Point and Double Mutants of a Minibinder Against Ornithine Carbamoyltransferase

The target is ornithine carbamoyltransferase from Nitrososphaerota.

Target sequence: MMKNLMTVSELDAKDISEMVRIARKFKNGKNGSLKKVKNKTLALIFQKPSTRTRLSFEIAMEQMGGNSIFLSESDLQISRGELIKDTARTLSEYVDIVAMRTYHNSDIQEFIDNSSIPVINALSNTNHPCQALSDIQTIIEKKKTLRNLKITWIGDSNNVLNDFLFAALKLGADFSIACPSKYSPNKGIIEVAKKIMRKNKSSLSISTDPMKAVIDSDVVVTDKIVSMGDKNKEGKKKAFLPKYRVTDKIMSKAKDDAIFMHCLPAVRGEEVSESVIDGKNSVIWQQVDNKLHMHKALIWSMLK

Starting binder sequence: SDPNSPSNNNAVDLLVIIAGAAARKLREPGGLSPERRAHLIKILRRVLAFVQRYKRAGNKKAVEADKIVAAKLREFT

Computed backbone of the complex, before any changes:
């Protein structure tokens, strides 16, 4: 039974499959009873702005008959440790579940340690578990299984990659990462991935040639290369582009029925060409839809 | 045991913030079902009760918090 969600690494393959099953039932109008969500309140605590994630959680609660309230960084000043403990204890008395968007996992963990109600990591610097789970749902809908599926990530190593990688490896995928050697995944992430691979008969390869890496891929995934927090944006663009831009040429090396994924927002002409992201192989709008259904599944599953 | 400790002051400030968030939700256009609306009003009533406990205990910030939260509750009842 999932009580909190910090990262997908906390879930086994059965947990991930169950979340996808529940989310698909919500998507198809075949969900279970909403009695446990009715008249419950979700608190959204966001240190970093995210209109899309906030709206998705708000709509999810509303459609299930619950309420949400929004608590911004300016309201709470949550980066001060004593305020985190006090906020967690106080909110536990008035709301039923919390979704947090923070910079540091340690802030979420402090909240969990002082909370009597479920806590969801909506996004942190290291992890994006809700996005990963909804993207796994999209793959299952298109491909039926991740077992022996070849997934190729082309681009920078980031919080989306970390949880998406863990989820895919736990479900038996053959995962390939193409990135400049300077921008490889963190050693700690690779160590966790190695343990997952042994347990789940999945694989990970990391290389610098996206044209080779993408050969016979079932899924091709990228994300934006430059984020607002990057200190050397010009150097990063130079390291990745044009070699790591997902183009029609790169997609031509994947399987004919390969899907292209991007969690958005995207910069057309940077990490991906317009013809690819807006083309026939792209499932980005299905990814957007499935985020809502996965948020419902998570909230519903964590409430008693 | 100090009714005006930093911890007690933080708790009173958080109660006002929670009441504000509930009131903002109640004000949103489009309305709420009667059941959902009643639940948010229940949050305001419970917050007010806790603010009044701090006020009775001697917390100075709770005097103004009582006025603020009571006004928000009156807006919707």
């Amino acid at each position: 039974m999932m009580k909190n969600l910090m990262t997908v690494s906390e879930l086994d393959a059965k947990d991930i499959s169950e979340m996808v099953r529940i989310a698909r039932k919500f998507k198809n109008g075949k969900n279970g009873s909403l009695k446990k969500v009715k008249n419950k309140t979700l608190a959204l605590i966001f240190q970093k702005p995210s209109t899309r994630t906030r709206l998705s959680f708000e709509i999810a609660m509303e459609q299930m008959g619950g309420n949400s309230i929004f608590l911004s960084e300016s309201d709470l000043q949550i980066s001060r440790g004593e305020l985190i403990k006090d906020t967690a204890r106080t909110l536990s008395e008035y709301v039923d579940i919390v979704a947090m968007r923070t910079y540091h996992n340690s802030d979420i963990q402090e909240f969990i340690d002082n909370s009597s109600i479920p806590v969801i990591n909506a996004l942190s610097n290291t992890n994006h578990p809700c996005q990963a789970l909804s993207d796994i749902q999209t793959i299952i809908e298109k491909k039926k299984t991740l077992r022996n599926l070849k997934i190729t990530w082309i681009g920078d190593s980031n919080n989306v990659l970390n949880d998406f990688l863990f989820a895919a490896l736990k479900l038996g995928a053959d995962f390939s990462i193409a990135c400049p050697s300077k921008y490889s995944p963190n050693k700690g992430i690779i160590e966790v991935a190695k343990k997952i691979m042994r347990k789940n008969k999945s694989s990970l390869s990391i290389s610098t040639d996206p044209m080779k890496a993408v050969i016979d891929s079932d899924v091709v995934v990228t994300d934006k290369i430059v984020s607002m927090g990057d200190k050397n944006k010009e150097g990063k663009k130079k390291a990745f582009l044009p070699k790591y831009r997902v183009t029609d040429k790169i997609m031509s090396k994947a399987k004919d029925d390969a899907i292209f994924m991007h969690c958005l927002p995207a910069v057309r002409g940077e990490e991906v060409s317009e013809s690819v992201i807006d083309g026939k192989n792209s499932v980005i709008w299905q990814q957007v839809d499935n985020k809502l259904h996965m948020h419902k599944a998570l909230i519903w599953s964590m409430l008693k | 045991s100090d009714p005006n400790s930093p911890s007690n002051n933080n708790a009173v400030d958080l109660l006002v913030i929670i009441a504000g968030a509930a009131a903002r939700k109640l004000r949103e256009p489009g309305g709420l079902s009667p059941e959902r609306r009643a639940h948010l009003i229940k949050i305001l009533r419970r917050v007010l009760a806790f603010v009044q406990r701090y006020k009775r205990a001697g917390n100075k910030k709770a005097v103004e918090a009582d006025k603020i939260v009571a006004a928000k509750l009156r807006e919707f009842t």

All structures described here, and all gains, losses and neutral effects, are computed rather than measured.

(1) R46T alters an arginine in the binder's second helix that rests against target Y94 and engages target E93 through a salt bridge and a hydrogen bond to its backbone. All told, the mutant is predicted to bind more weakly than the starting design, which remains the incumbent. The mutant cannot be placed reliably on the target, so its contacts offer no explanation, although threonine's low helix propensity may contribute.

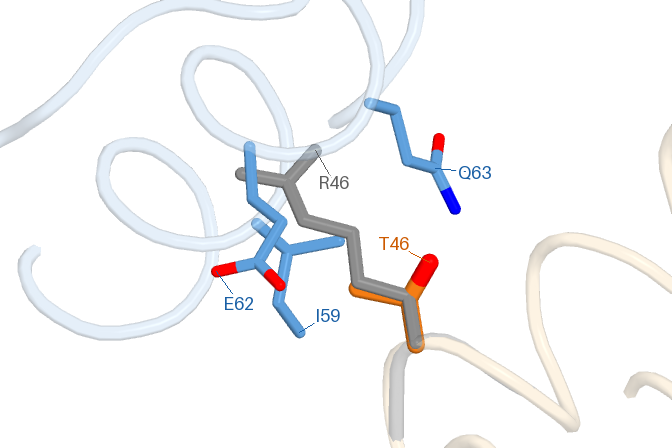
R46T near target I59, E62 and Q63, with the old binder laid onto the new pose (old side chain gray, new one orange, target residues blue). Each close-up shows one of several predicted models, with close polar atoms joined by dashes; the text goes by what most predictions agree on, which may be fewer bonds.

(2) N10Y puts an aromatic ring in the first helix, where asparagine touches target L83. Set against the incumbent, the mutant is indistinguishable in modelled binding and is not kept. The tyrosine contacts target L83 and D86 and hydrogen-bonds to T87 and the backbone of L76. Why these additions bring no gain is unclear.

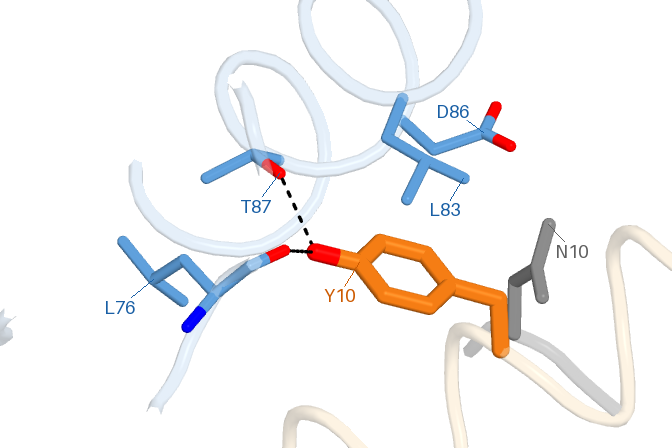
N10Y beside target L76, L83, D86 and T87.

(3) L14I exchanges a first-helix leucine, lying against target D86, T87 and T90, for its isomer. The call for L14I is that predicted binding is sharply up, and the mutant becomes the incumbent. Isoleucine touches the same residues, while binder N10, L15 and I17 gain contacts with target D86, T90 and L76, respectively. Branching nearer the backbone may let the whole helix seat more closely.

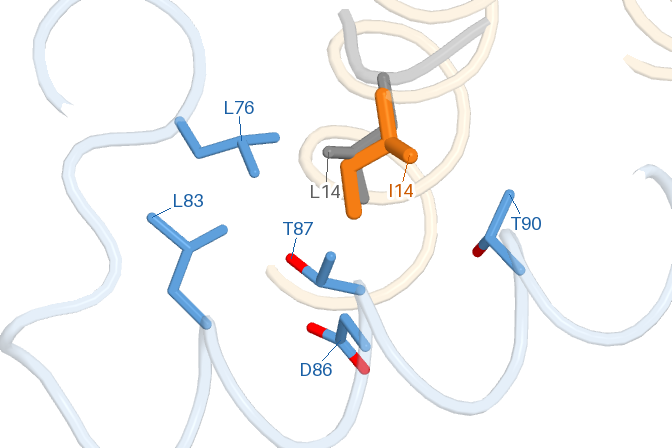
L14I among target L76, L83, D86, T87 and T90.

(4) V47M lengthens a second-helix side chain that meets target Y94. Evaluated computationally, the mutation hurts binding, and valine stays. Methionine still reaches Y94, and binder H39 gains contacts with target K40 and N67, but binder L15 loses target T90 and binder I18 loses Y94. The longer chain probably shifts the binder at the first helix's expense.

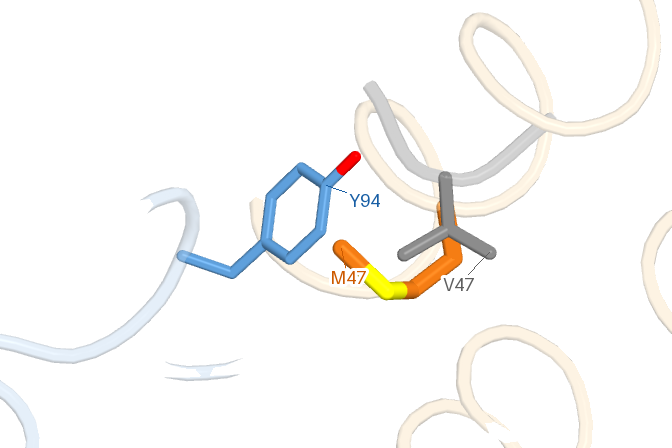
V47M beside target Y94.

(5) R36P removes a second-helix arginine that forms a salt bridge with target E62 and hydrogen bonds with target N67 and the G66 backbone. The mutant's computed affinity stays about level with the incumbent's, and arginine is retained. Proline preserves only the hydrogen bond between the binder's backbone and target N67, which suggests that the position of the main chain matters more here than the charge.

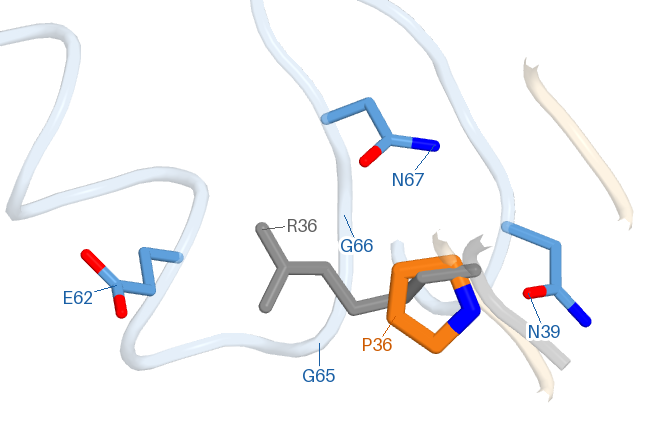
R36P with target N39, E62, G65, G66 and N67.

(6) A11K places a long, positive side chain in the first helix, where alanine only grazes target T90. The mutation is expected to make the binder bind better, and it is carried forward. Lysine lies against target D86. No salt bridge appears, but the added contact and the nearness of opposite charges plausibly account for the gain.

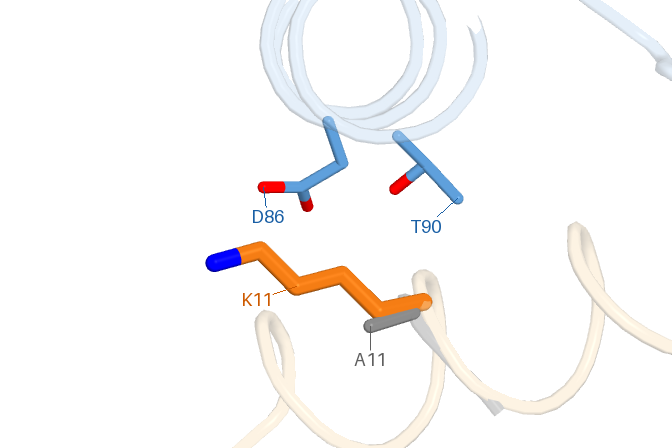
A11K beside target D86 and T90.

(7) N10V replaces the first-helix asparagine, which now touches target L83 and D86 and hydrogen-bonds to the latter. All told, the mutant binds more weakly in the prediction and is set aside. Valine touches both residues but cannot form the hydrogen bond. Since tyrosine is tolerated and makes hydrogen bonds of its own, this position seems to need a polar group.

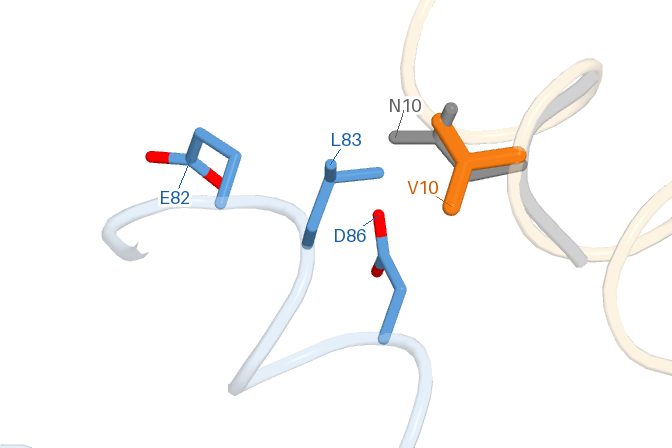
N10V near target E82, L83 and D86.

(8) A22I enlarges a first-helix alanine that scarcely reaches I69, on a target strand. Compared with the incumbent, the mutant shows superior modelled binding and takes its place. Isoleucine packs against I69, probably burying hydrophobic surface that alanine leaves open. Elsewhere, binder I43 moves from target T41 to Y94, while binder I18 loses contact with that tyrosine.

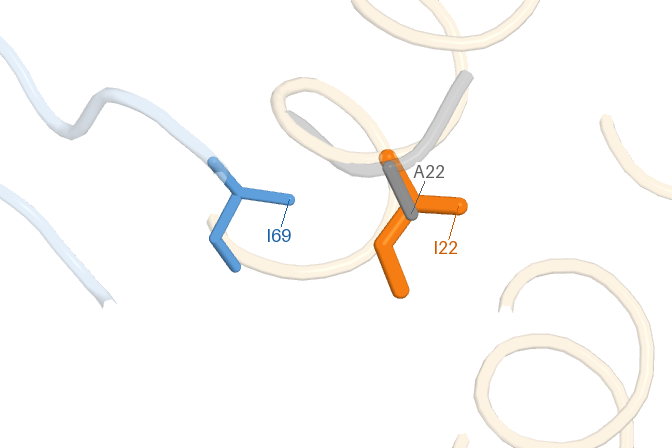
A22I beside target I69.

(9) I14K introduces a charge where the first-helix isoleucine contacts target L83, D86, T87 and T90. Here the call is that predicted binding is steeply down, and isoleucine stays. No dependable bound arrangement emerges. Although D86 is acidic, a likely explanation is that this site suits a hydrophobic side chain and cannot repay the cost of stripping water from lysine.

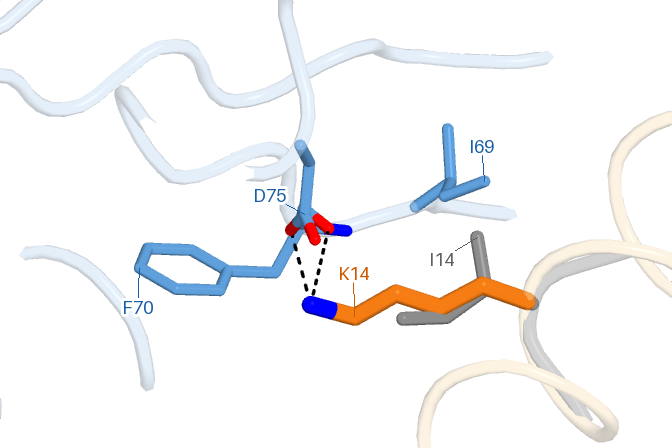
I14K near target I69, F70 and D75, with the old binder laid onto the new pose.

(10) R36Y substitutes tyrosine for the second-helix arginine that engages target E62, G66 and N67. On evaluation, the mutation severely hurts computed binding and is dropped. Tyrosine touches target N39 and N67 and hydrogen-bonds to T41, but the backbone bond to N67 disappears. Binder K25 gains a contact with N67, while binder I22, H39 and L40 lose packing against target I69, N39 and N67, respectively. Given that proline is tolerated, displacement by the ring is a likelier cause than the missing salt bridge.

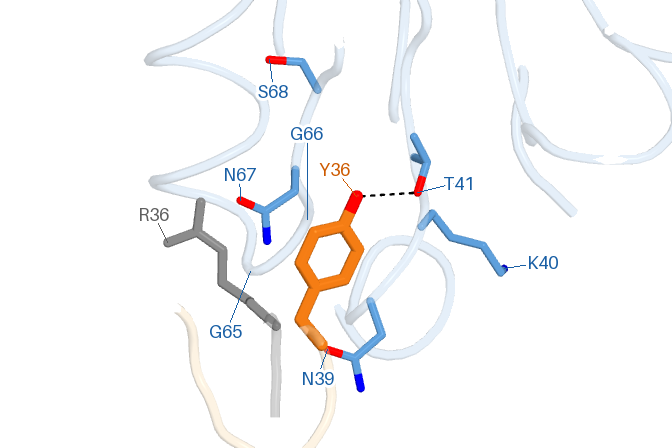
R36Y among target N39, T41, G66, N67 and their neighbours.

(11) H39N changes a second-helix histidine that leans on target N39 and hydrogen-bonds to its backbone. Predicted affinity remains roughly level with the incumbent's, so histidine stays. The new asparagine reproduces both interactions, and binder R36 adds a contact with target G65. Either polar side chain apparently serves this target loop.

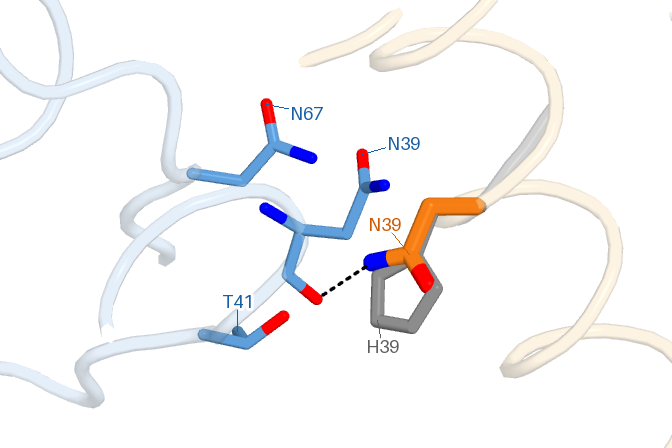
Binder mutation H39N beside target N39, T41 and N67.

(12) V47W puts tryptophan in place of the second-helix valine next to target Y94. The mutation is expected to make the binder bind far worse, and it is not adopted. The resulting complex is too uncertain for contacts to be assigned. Taken with the methionine result, this suggests limited room beside Y94.

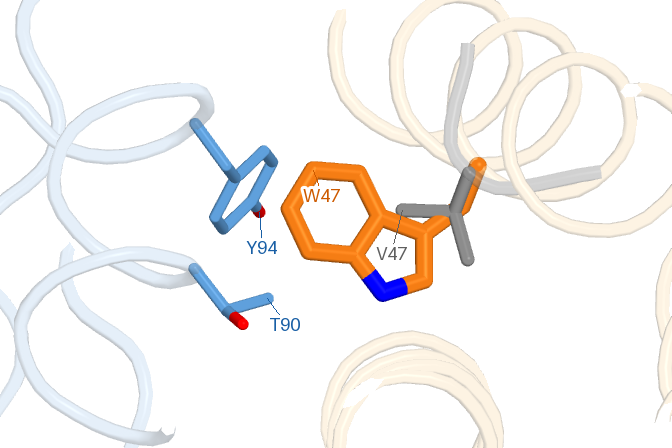
V47W near target T90 and Y94.

(13) I17A trims a first-helix isoleucine that touches target loop residues D75 and L76. All told, the mutant is predicted to bind more strongly, and it becomes the incumbent. Alanine keeps only the D75 contact, while binder A21 newly reaches target L71. Less hydrophobic bulk beside the charged aspartate may allow the helix a closer approach.

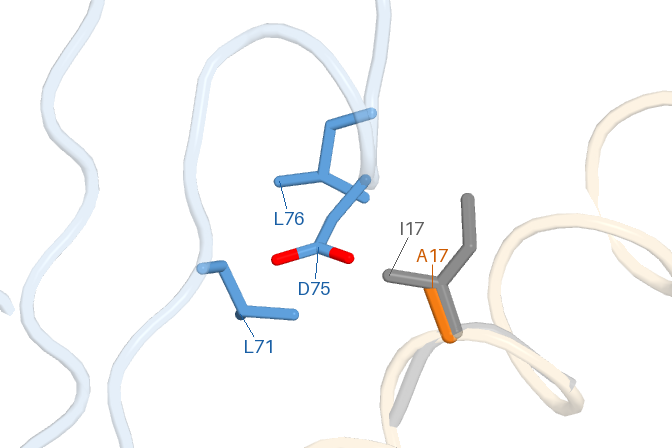
I17A with target L71, D75 and L76.

(14) I22Y and R24N alter the first helix together. The isoleucine touches target I69, and the arginine forms a salt bridge with target D75 and a hydrogen bond to the backbone of F70. Set against the incumbent, the double mutant has inferior modelled binding, and neither mutation is kept. Tyrosine retains I69 and hydrogen-bonds to target T41 and the Y94 backbone, whereas asparagine finds no lasting partner. Binder I18 gains target T90 and Y94, but binder R36 loses packing against target E62 and N67, along with its backbone bond to N67. Losing the R24 interactions may be responsible, although the two mutations cannot be separated.

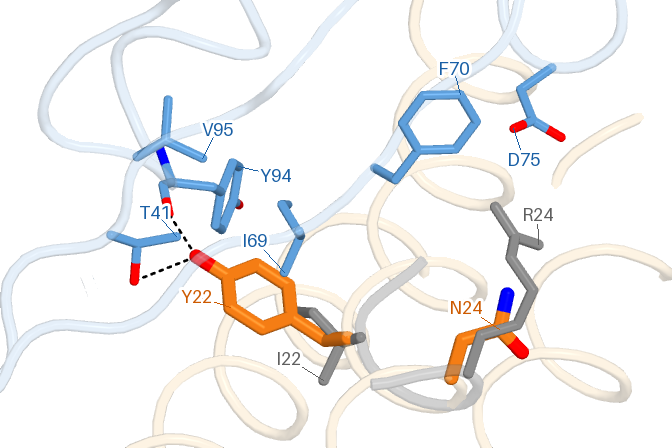
I22Y and R24N with target T41, I69, F70, D75 and Y94.

(15) V47I and F50K change the second helix, where valine packs against target Y94 and phenylalanine only brushes it. The call for the pair is that predicted binding is up, and both are carried forward. Isoleucine maintains the packing and lysine remains peripheral. Binder K25 gains target S68, while binder R36 loses packing against target E62. A slightly fuller branched side chain or a more polar interface edge could each help, so neither mutation can be credited alone.

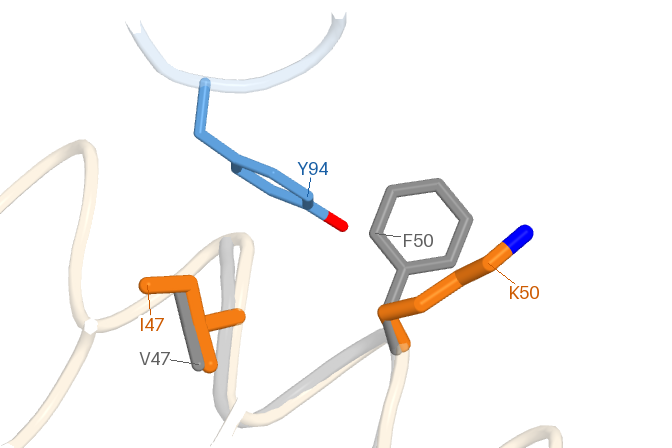
V47I and F50K beside target Y94.

(16) R46N shortens the second-helix arginine, which now touches target Y94 and hydrogen-bonds to the backbone of target E93. In the computed evaluation, the mutation neither helps nor hurts binding, and the incumbent stands. Asparagine keeps the Y94 contact without the hydrogen bond, and binder E35 loses packing against target N39. Arginine thus seems dispensable, and the earlier loss with threonine probably reflects threonine's own shape.

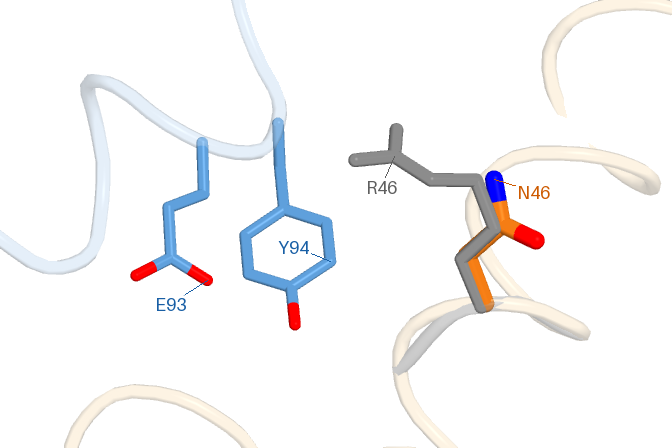
R46N beside target E93 and Y94.

The best design overall is mutant 15, which carries A11K, L14I, I17A, A22I, V47I and F50K. It is predicted to bind far better than the starting design, and its interface is modelled with confidence.

Final binder sequence: SDPNSPSNNNKVDILVAIAGAIARKLREPGGLSPERRAHLIKILRRILAKVQRYKRAGNKKAVEADKIVAAKLREFT

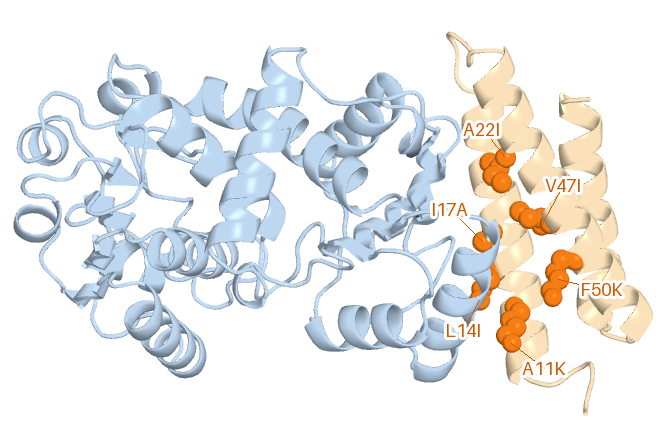
The whole final complex, with the target pale blue, the binder pale orange and the side chains that differ from the start as orange spheres.

The predictions favor a first helix fitted closely to the target surface around D86, T87, T90, L91 and Y94. Binder I14, L15 and I18 supply the hydrophobic packing, with isoleucine much preferred at position 14, while a hydrogen-bonding residue at 10 and lysine at 11 flank target D86. Further along, the favored pattern is alanine at 17 beside target D75 and isoleucine at 22 against target I69. Binder R24 is probably worth keeping for its bonds to target D75 and F70.

On the second helix, the predictions favor a compact branched residue at 47 against target Y94, and a backbone at 36 placed to bond with target N67. Binder positions 39 and 46 accept asparagine, and lysine at 50 is favored in company with I47. They weigh most heavily against lysine at 14, tyrosine at 36 and tryptophan at 47, and they also disfavor valine at 10, threonine at 46, methionine at 47 and the pairing of I22Y with R24N.